The target was an acetyltransferase (GNAT) family protein from Pseudomonadaceae.

Target sequence: MTVVYRQAGLADLEVLTGFNAGLQRDQGSPQPLAEAALRQRLADWLSKGDYQAILAERDGRPVGYALYRLEDERIFLRHLYVVPGARRQGLGRAFYRHLQDEVWPAGWPVQLNVLAANSRGQAFWAAMGFETYCLTLRQAR

Starting nanobody, numbered sequentially along the chain: EVQLVESGGGLVQTGDSLRLSCAASGSNLRISLMAWFRQAPGKQRELVARVLKNGFTQYADFAKVRFTISRDTAKQTVYLQMSSLRPEDTAVYYCAVYVGREKYWGQGTQVTVSS

Structure prediction before any mutation:
């Protein structure tokens, strides 16, 4: 089973929106957006926000996506998502290695955010060698 | 060592277009990203646009509508197509290329836009 990676754009917006909704559910977002709002934000990010989307496909079927942009001389990885059935097969790790090896400028640092309640995401990124850079704190009112 | 040769600058009028070119040469050339920066008198050098080897581009806000960056990987050349030029675009434009973490600069090409 070969995974193929391709650039994605506004033509892929429906697929990307579905995956973003899945990501939002999986990470336990405290203020989840409705599907229409997710779709609009993705459209804006792809057209105006300097984001690039990459789709991972297996047997011609989308199985995950990544969303990133360049910030100064570093990569900001906003989203990395694989469908639940592909996660235990190492697709998340393989996808990240593809980004490092084939997409991003070599040697650039990579930064991302992970929700405090998302222990699975935190464990995944720790295993990939990420360390905490900063903490975002909120006061609930 | 990487050598960069910029061209295409000059004196133009408001509303005109210019196309800048920057050709990279050197041994062991593995360019991952090419960019244009500019520096107006008395200001800091600022990013105009950059392009990854996979063709993905990013622009500064002031450039998003009026400027287009592109690269020819076979020629190791990056271009900046500037349209609807304004006096505030007057600056020295610098080509930059990245090989890994190393950044190399061109000598700059002057663009002057008269009213």
């Amino acid at each position: 089973m070969t995974v193929v990676y391709r650039q994605a754009g506004l033509a892929d917006l429906e697929v990307l929106t579905g995956f973003n909704a899945g990501l939002q559910r999986d990470q336990g977002s405290p203020q989840p957006l409705a599907e229409a709002a997710l779709r609009q934000r993705l459209a804006d990010w792809l057209s105006k926000g300097d984001y690039q989307a990459i789709l991972a496909e297996r047997d011609g079927r989308p199985v995950g996506y990544a969303l990133y942009r360049l910030e100064d001389e570093r990569i900001f990885l906003r989203h990395l998502y694989v469908v639940p059935g592909a996660r235990r097969q190492g697709l998340g790790r393989a996808f990240y290695r593809h980004l490092q090896d084939e997409v991003w400028p070599a040697g650039w640092p990579v930064q991302l955010n992970v929700l405090a309640a998302n222990s699975r995401g935190q464990a995944f990124w720790a295993a990939m060698g990420f360390e905490t850079y900063c903490l975002t704190l909120r006061q609930a009112r | 060592e990487v050598q960069l040769v910029e061209s295409g600058g000059g004196l133009v009028q408001t509303g005109d277009s210019l196309r800048l070119s920057c050709a990279a040469s050197g041994s062991n050339l593995r360019i991952s990203l090419m960019a244009w920066f500019r520096q107006a008198p008395g200001k800091q050098r600022e990013l105009v646009a950059r392009v990854l080897k996979n063709g993905f581009t990013q622009y500064a806000d002031f450039a998003k509508v009026r400027f287009t960056i592109s690269r020819d990987t076979a020629k190791q050349t990056v271009y900046l197509q500037m349209s609807s030029l304004r006096p505030e675009d007057t600056a020295v434009y610098y080509c930059a290329v990245y090989v890994g973490r190393e950044k190399y600069w061109g000598q700059g090409t002057q663009v002057t836009v008269s009213s």

Nothing here was measured; every structure and every effect on binding is a computed prediction.

The first mutant combined N54→I, Y98→F and G100→A, and its predicted engagement of the target was comparable to that of the starting design. In the binder's CDR2, I54 kept the backbone hydrogen bond to target Q7 and added packing against Q7 and V103. In CDR3, F98 still lay against target E73 and W108 but lacked the hydroxyl that had bonded to E73, while A100 only grazed target A106. Gain and loss may have cancelled. The starting sequence remained the working design.

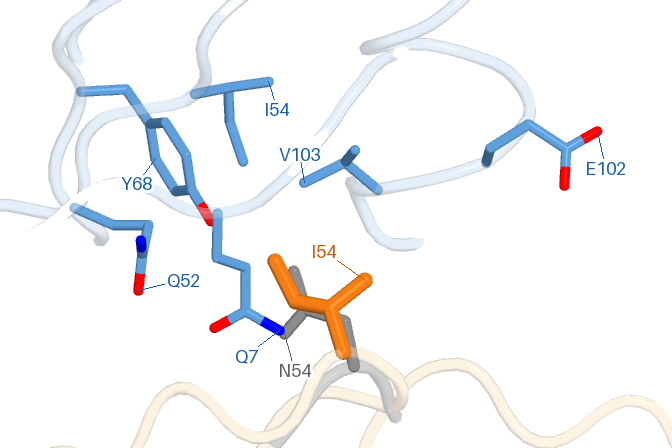
N54→I beside target Q7, Q52, Y68 and V103, with the old side chain gray, the new one orange and target residues blue. The close-ups each come from a single predicted structure, whose polar contacts are dashed; the description keeps to bonds found in a majority of the models.

When R50→Y and R101→K were put into the binder, predicted affinity fell sharply. Binder R50 had rested on target L70 and hydrogen-bonded to the backbone of D72, and R101 had lain against target G107. The mutant could not be placed reliably, so its contacts were unknown. A rigid tyrosine would plausibly struggle to reproduce arginine's reach toward a backbone carbonyl.

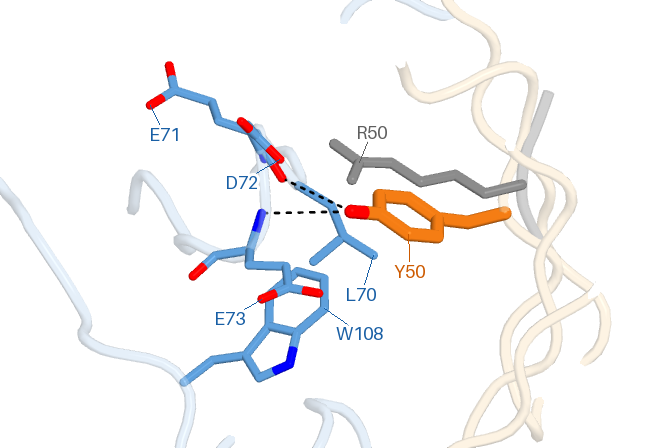
R50→Y with target L70, D72, E73 and W108.

The pair L33→V and F56→I weakened predicted affinity. In CDR1, L33 had spanned target P105 and W108, whereas the shorter valine reached only P105. In CDR2, the F56 ring had covered target Y51, Q52 and Y68, whereas isoleucine kept only Q52. Binder R50 picked up target W108, and binder N54 traded its bond to target Q7 for one to the V103 backbone, but these adjustments apparently did not repay the lost packing.

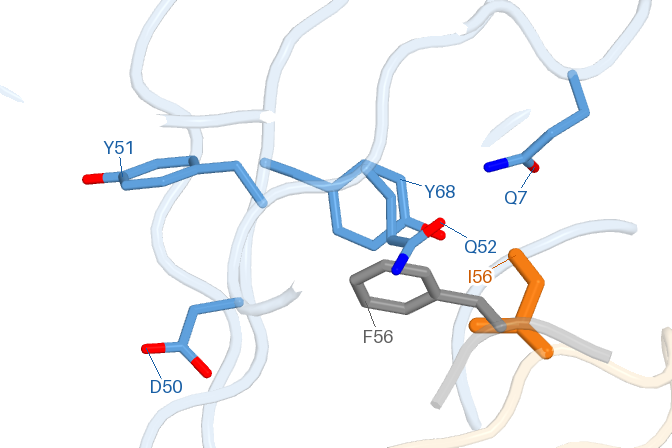
F56→I with target Y51, Q52 and Y68.

With L33→V, L52→F and Q58→R, the modelled interaction was severely undermined, and no dependable binding geometry emerged. In the working design, CDR2 residue L52 sat among target Y68, L70 and P105, while Q58 bonded to the backbone of target L70. Two larger side chains may have crowded this patch as the shortened residue 33 withdrew from target W108, but their effects could not be separated.

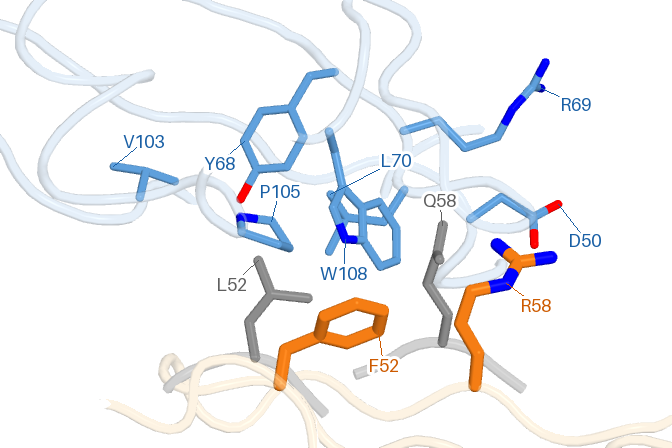
L52→F and Q58→R with target D50, Y68, L70 and P105.

Judged against the working design, L52→M with F56→S gave diminished predicted binding. The flexible methionine kept target Y68 and L70 and exchanged P105 for V103 and W104. Serine at binder position 56 retained target Q52 and formed a hydrogen bond to Q7, but gave up Y51 and Y68. A small polar group was probably a poor substitute for a ring lying against two tyrosines.

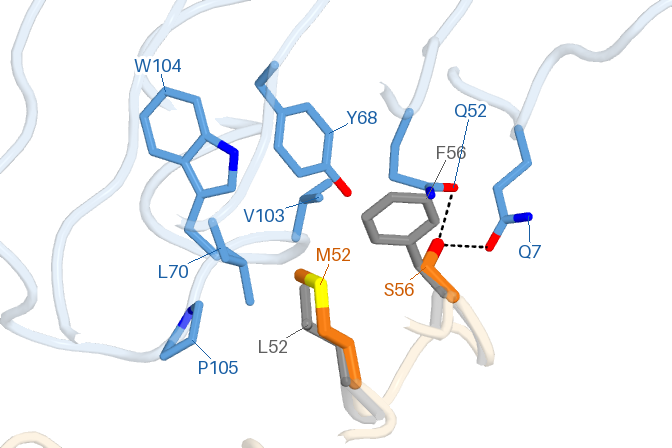
L52→M and F56→S with target Q7, Q52, Y68, L70 and W104.

The effect of L52→Y and K103→R was a large reduction in predicted target engagement. Binder Y52 hydrogen-bonded to target Y68 and packed against Y68, L70 and V103, but left P105. In CDR3, R103 lost lysine's salt bridge to target E73 and merely brushed D72. The whole binder shifted, making new contacts with target R6, L70 and E102 while losing the bonds from R50 to target D72 and from N54 to target Q7, along with the packing of F56 on target Q52. The bulkier ring may have fitted only by displacing its neighbours.

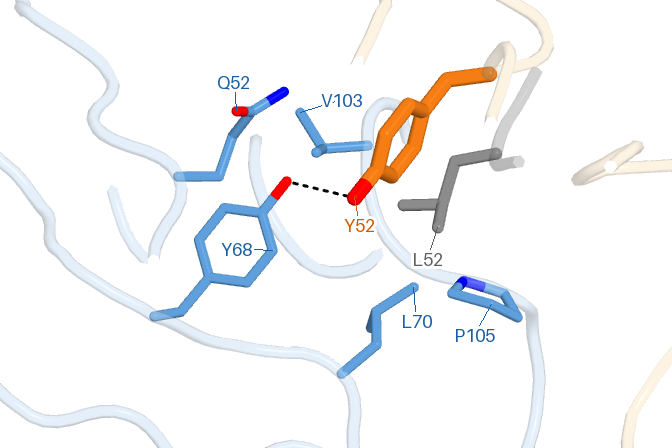
L52→Y with target Y68, L70, V103 and P105.

When S32→D and F56→Y were introduced, predicted affinity rose. In CDR1, D32 preserved serine's contact with target P105 and added a hydrogen bond to the A106 backbone, and the backbone of binder G100 gained a bond to target W108. Y56 kept only target Q52 of phenylalanine's partners. The contacts therefore suggested that firmer attachment around target A106 and W108 supplied the gain, although neither replacement was tested alone. Both were carried into the working design.

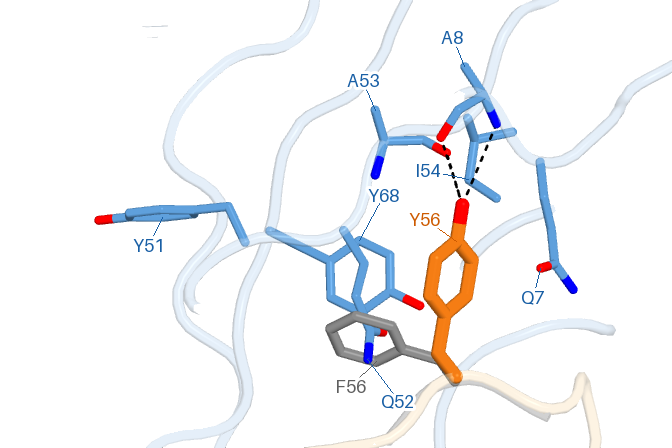
F56→Y with target Q7, Y51, Q52 and Y68.

Together, R50→I, Y98→M and R101→Y greatly weakened predicted affinity and left the binder without a credible placement. Binder R50 had bonded to the backbones of target L70 and D72, which an isoleucine side chain cannot do. Methionine removed the ring and hydroxyl that Y98 had presented to target E73 and W108, and tyrosine replaced the arginine lying on target G107. Losing several polar anchors at once was a likely cause.

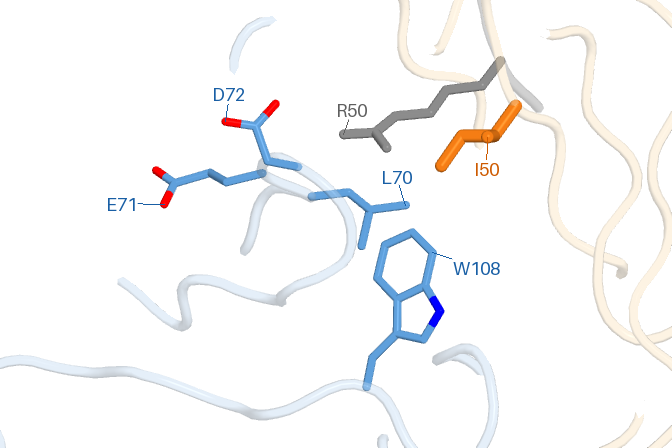
R50→I with target L70, E71, D72 and W108.

Owing to L52→V and G100→H, the computed interaction was undermined. V52 reached target L70 but fell short of Y68 and P105. H100 made no lasting contact, where glycine had offered a backbone hydrogen bond to target W108. Binder K53, N54 and R101 found new contacts with target V103, Q52 and A106, respectively, yet these seemingly could not offset the thinner hydrophobic packing and the missing bond.

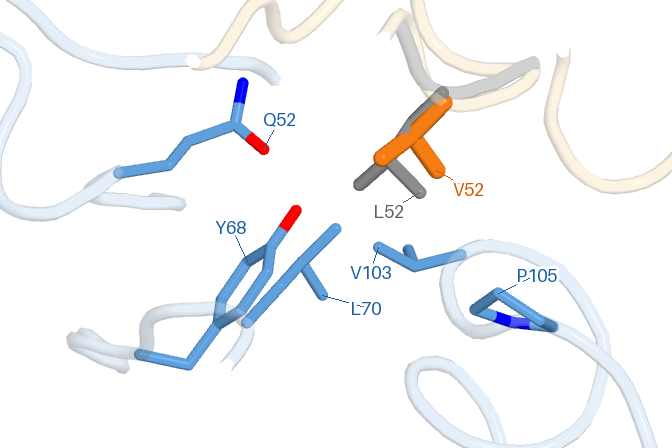
L52→V with target Y68, L70 and P105.

Compared with the working design, G55→E, T57→Q and Y98→F conferred essentially no change in predicted binding, and they were not kept. In CDR2, position 55 stayed clear of the target and position 57 only skimmed target G49, before and after. F98 again lost the hydrogen bond to target E73 while remaining against E73 and W108. This second neutral result with phenylalanine suggested that the hydroxyl of binder Y98 was dispensable.

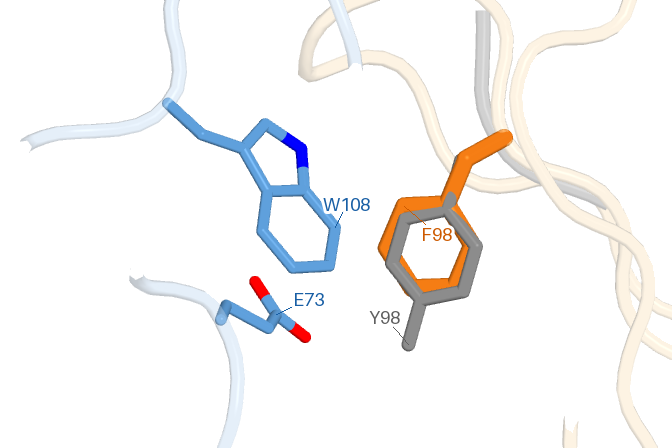
Y98→F with target E73 and W108.

After L52→M and R101→K, predicted target engagement was comparable to that of the working design, which stayed unchanged. M52 again met target Y68, L70, V103 and W104, and K101 lay on target G107 as arginine had. Binder N54 gained a bond to target Y68, while binder L33 lost target P105. Because both replacements were tolerated here, their earlier companions, F56→S and R50→Y, became the likelier causes of those setbacks.

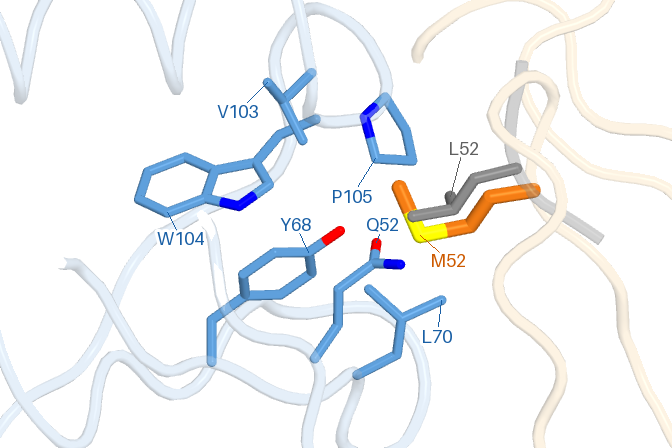
L52→M with target Y68, L70, V103, W104 and P105.

Putting K53→R and Q58→N into CDR2 raised predicted affinity. Binder K53 had no persistent contact in the working design, but arginine, with its broad hydrogen-bonding head, reached the backbone of target E102. The shorter N58 gave up glutamine's bond to the target L70 backbone and only grazed D50 and L70. Binder Y56 now bonded to that backbone and rested on target D50, and binder R30 bonded to the backbone of target D101. The benefit thus seemed to be spread over several residues, and this mutant became the working design.

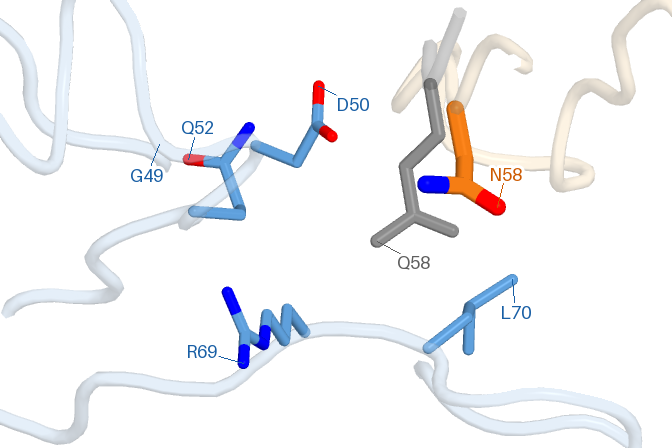
Q58→N with target G49, D50, Q52 and L70.

The replacements D32→G and R101→S lowered predicted affinity. Without a side chain, binder position 32 lost both its packing on target P105 and its bond to the A106 backbone. Binder R101 had lain against target G107 and bonded to its backbone, whereas serine scarcely reached A106. The bond from binder G100 to target W108 also vanished. All these losses fell on one target loop, which appeared to need side chains long enough to hold it.

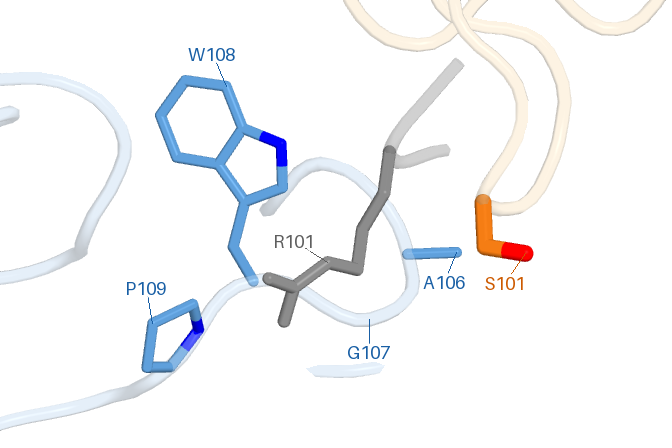
R101→S with target A106, G107 and W108.

With L52→F and G100→Y, the predicted interaction was badly disrupted, and the model settled on no trustworthy arrangement. Phenylalanine may have been too bulky for leucine's place among target Y68, L70 and P105, in keeping with the large losses in every mutant bearing a ring there. Tyrosine may also have disturbed CDR3, where G100 had brought its backbone close enough to bond to target W108.

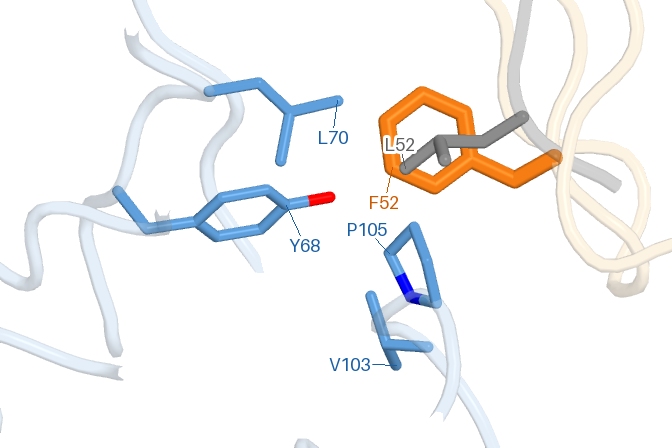
L52→F with target Y68, L70, V103 and P105.

Judged against the working design, N54→L, Y56→F and V99→A conferred improved predicted binding. L54 kept the backbone bond to target Q7 and moved its packing from Q7 to V103, a natural partner for an aliphatic side chain. F56 surrendered tyrosine's bonds to the target D50 and L70 backbones and returned to Y51, Q52 and Y68. Binder position 99 had no stable contact in either form. Binder R30 and R53 each gained a salt bridge to target E102, and R101 met target A106, although G100 lost its bond to target W108. Better nonpolar fit and charge pairing probably shared the credit, and all three replacements were carried forward.

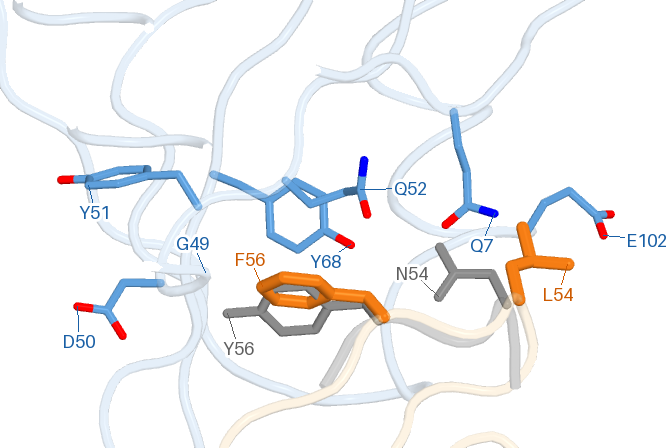
Y56→F and N54→L with target Q7, Y51, Q52, Y68 and E102.

The effect of D32→Y and L52→T was a steep drop in predicted engagement, with no reliable model of the complex. Tyrosine put a large ring where the compact D32 had fitted against target P105 and A106. Threonine put a short, polar branch where L52 had met target Y68, L70 and P105. Either mismatch could have been responsible.

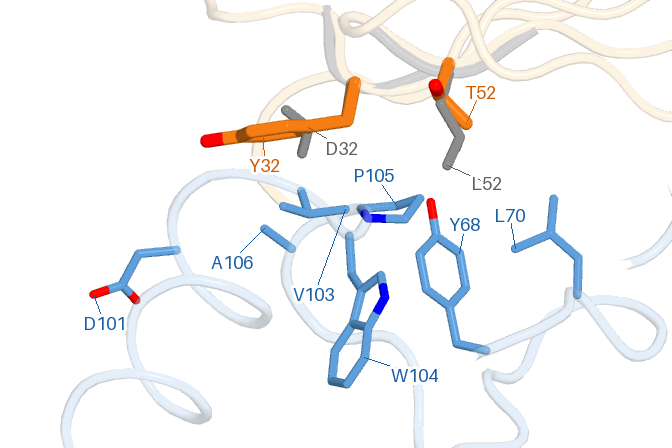
L52→T and D32→Y, laid onto the earlier design's pose, with target Y68, L70, P105 and A106.

When R53→S and Y98→P entered the binder, predicted affinity fell a long way, and the binding position became uncertain. Serine could not replace the salt bridge from R53 to target E102 and was probably too short to bond to its backbone. Proline removed the aromatic face that had met target E73 and W108, and it may also have distorted the CDR3 backbone.

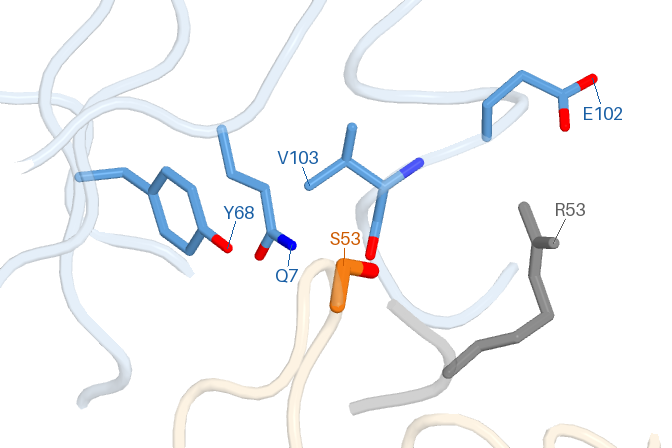
R53→S, laid onto the earlier design's pose, with target Q7, Y68, E102 and V103.

The best design overall carried S32→D, K53→R, N54→L, Q58→N and V99→A, with position 56 restored to phenylalanine. Its interface was modelled with confidence, and its predicted binding was far better than that of the starting nanobody.

Final sequence: EVQLVESGGGLVQTGDSLRLSCAASGSNLRIDLMAWFRQAPGKQRELVARVLRLGFTNYADFAKVRFTISRDTAKQTVYLQMSSLRPEDTAVYYCAVYAGREKYWGQGTQVTVSS

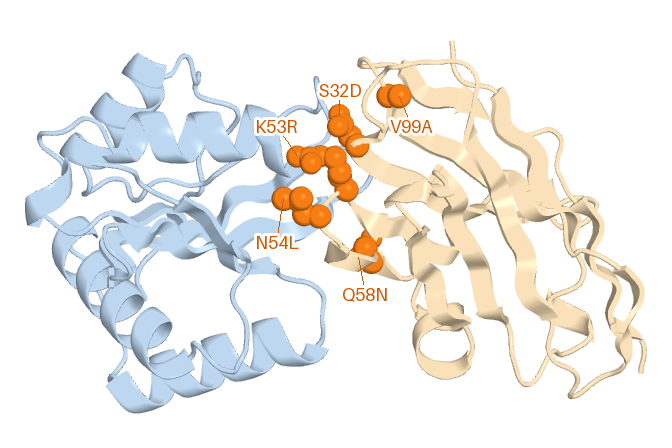
The final complex, with the target pale blue, the binder pale orange and side chains that differ from the start as orange spheres.

The predictions favored a binder that covered target Y68, L70 and P105 with a medium-sized, nonaromatic hydrophobic residue at position 52, either leucine or the tolerated methionine. Around it they favored an aromatic ring at 56 facing target Y51, Q52 and Y68, leucine at 33 spanning target P105 and W108, and leucine at 54 against target V103. At 98, a ring with or without its hydroxyl suited target E73 and W108.

The favored polar contacts addressed exposed backbone and acidic side chains. Binder D32 bonded to target A106 and binder R50 to target D72, while a long basic residue at 101 lay along the target's A106–G107 loop. Binder R30 and R53 paired with target E102, K103 with target E73, and framework K64 with target D50.

Since replacements always came in groups, the cautions remain inferences. The predictions disfavored rings or short branched residues at binder position 52, loss of the ring at 56 or 98, shortening at 33, glycine or tyrosine at 32, bulky residues at 100, and removal of the basic side chains at 50, 53 and 101.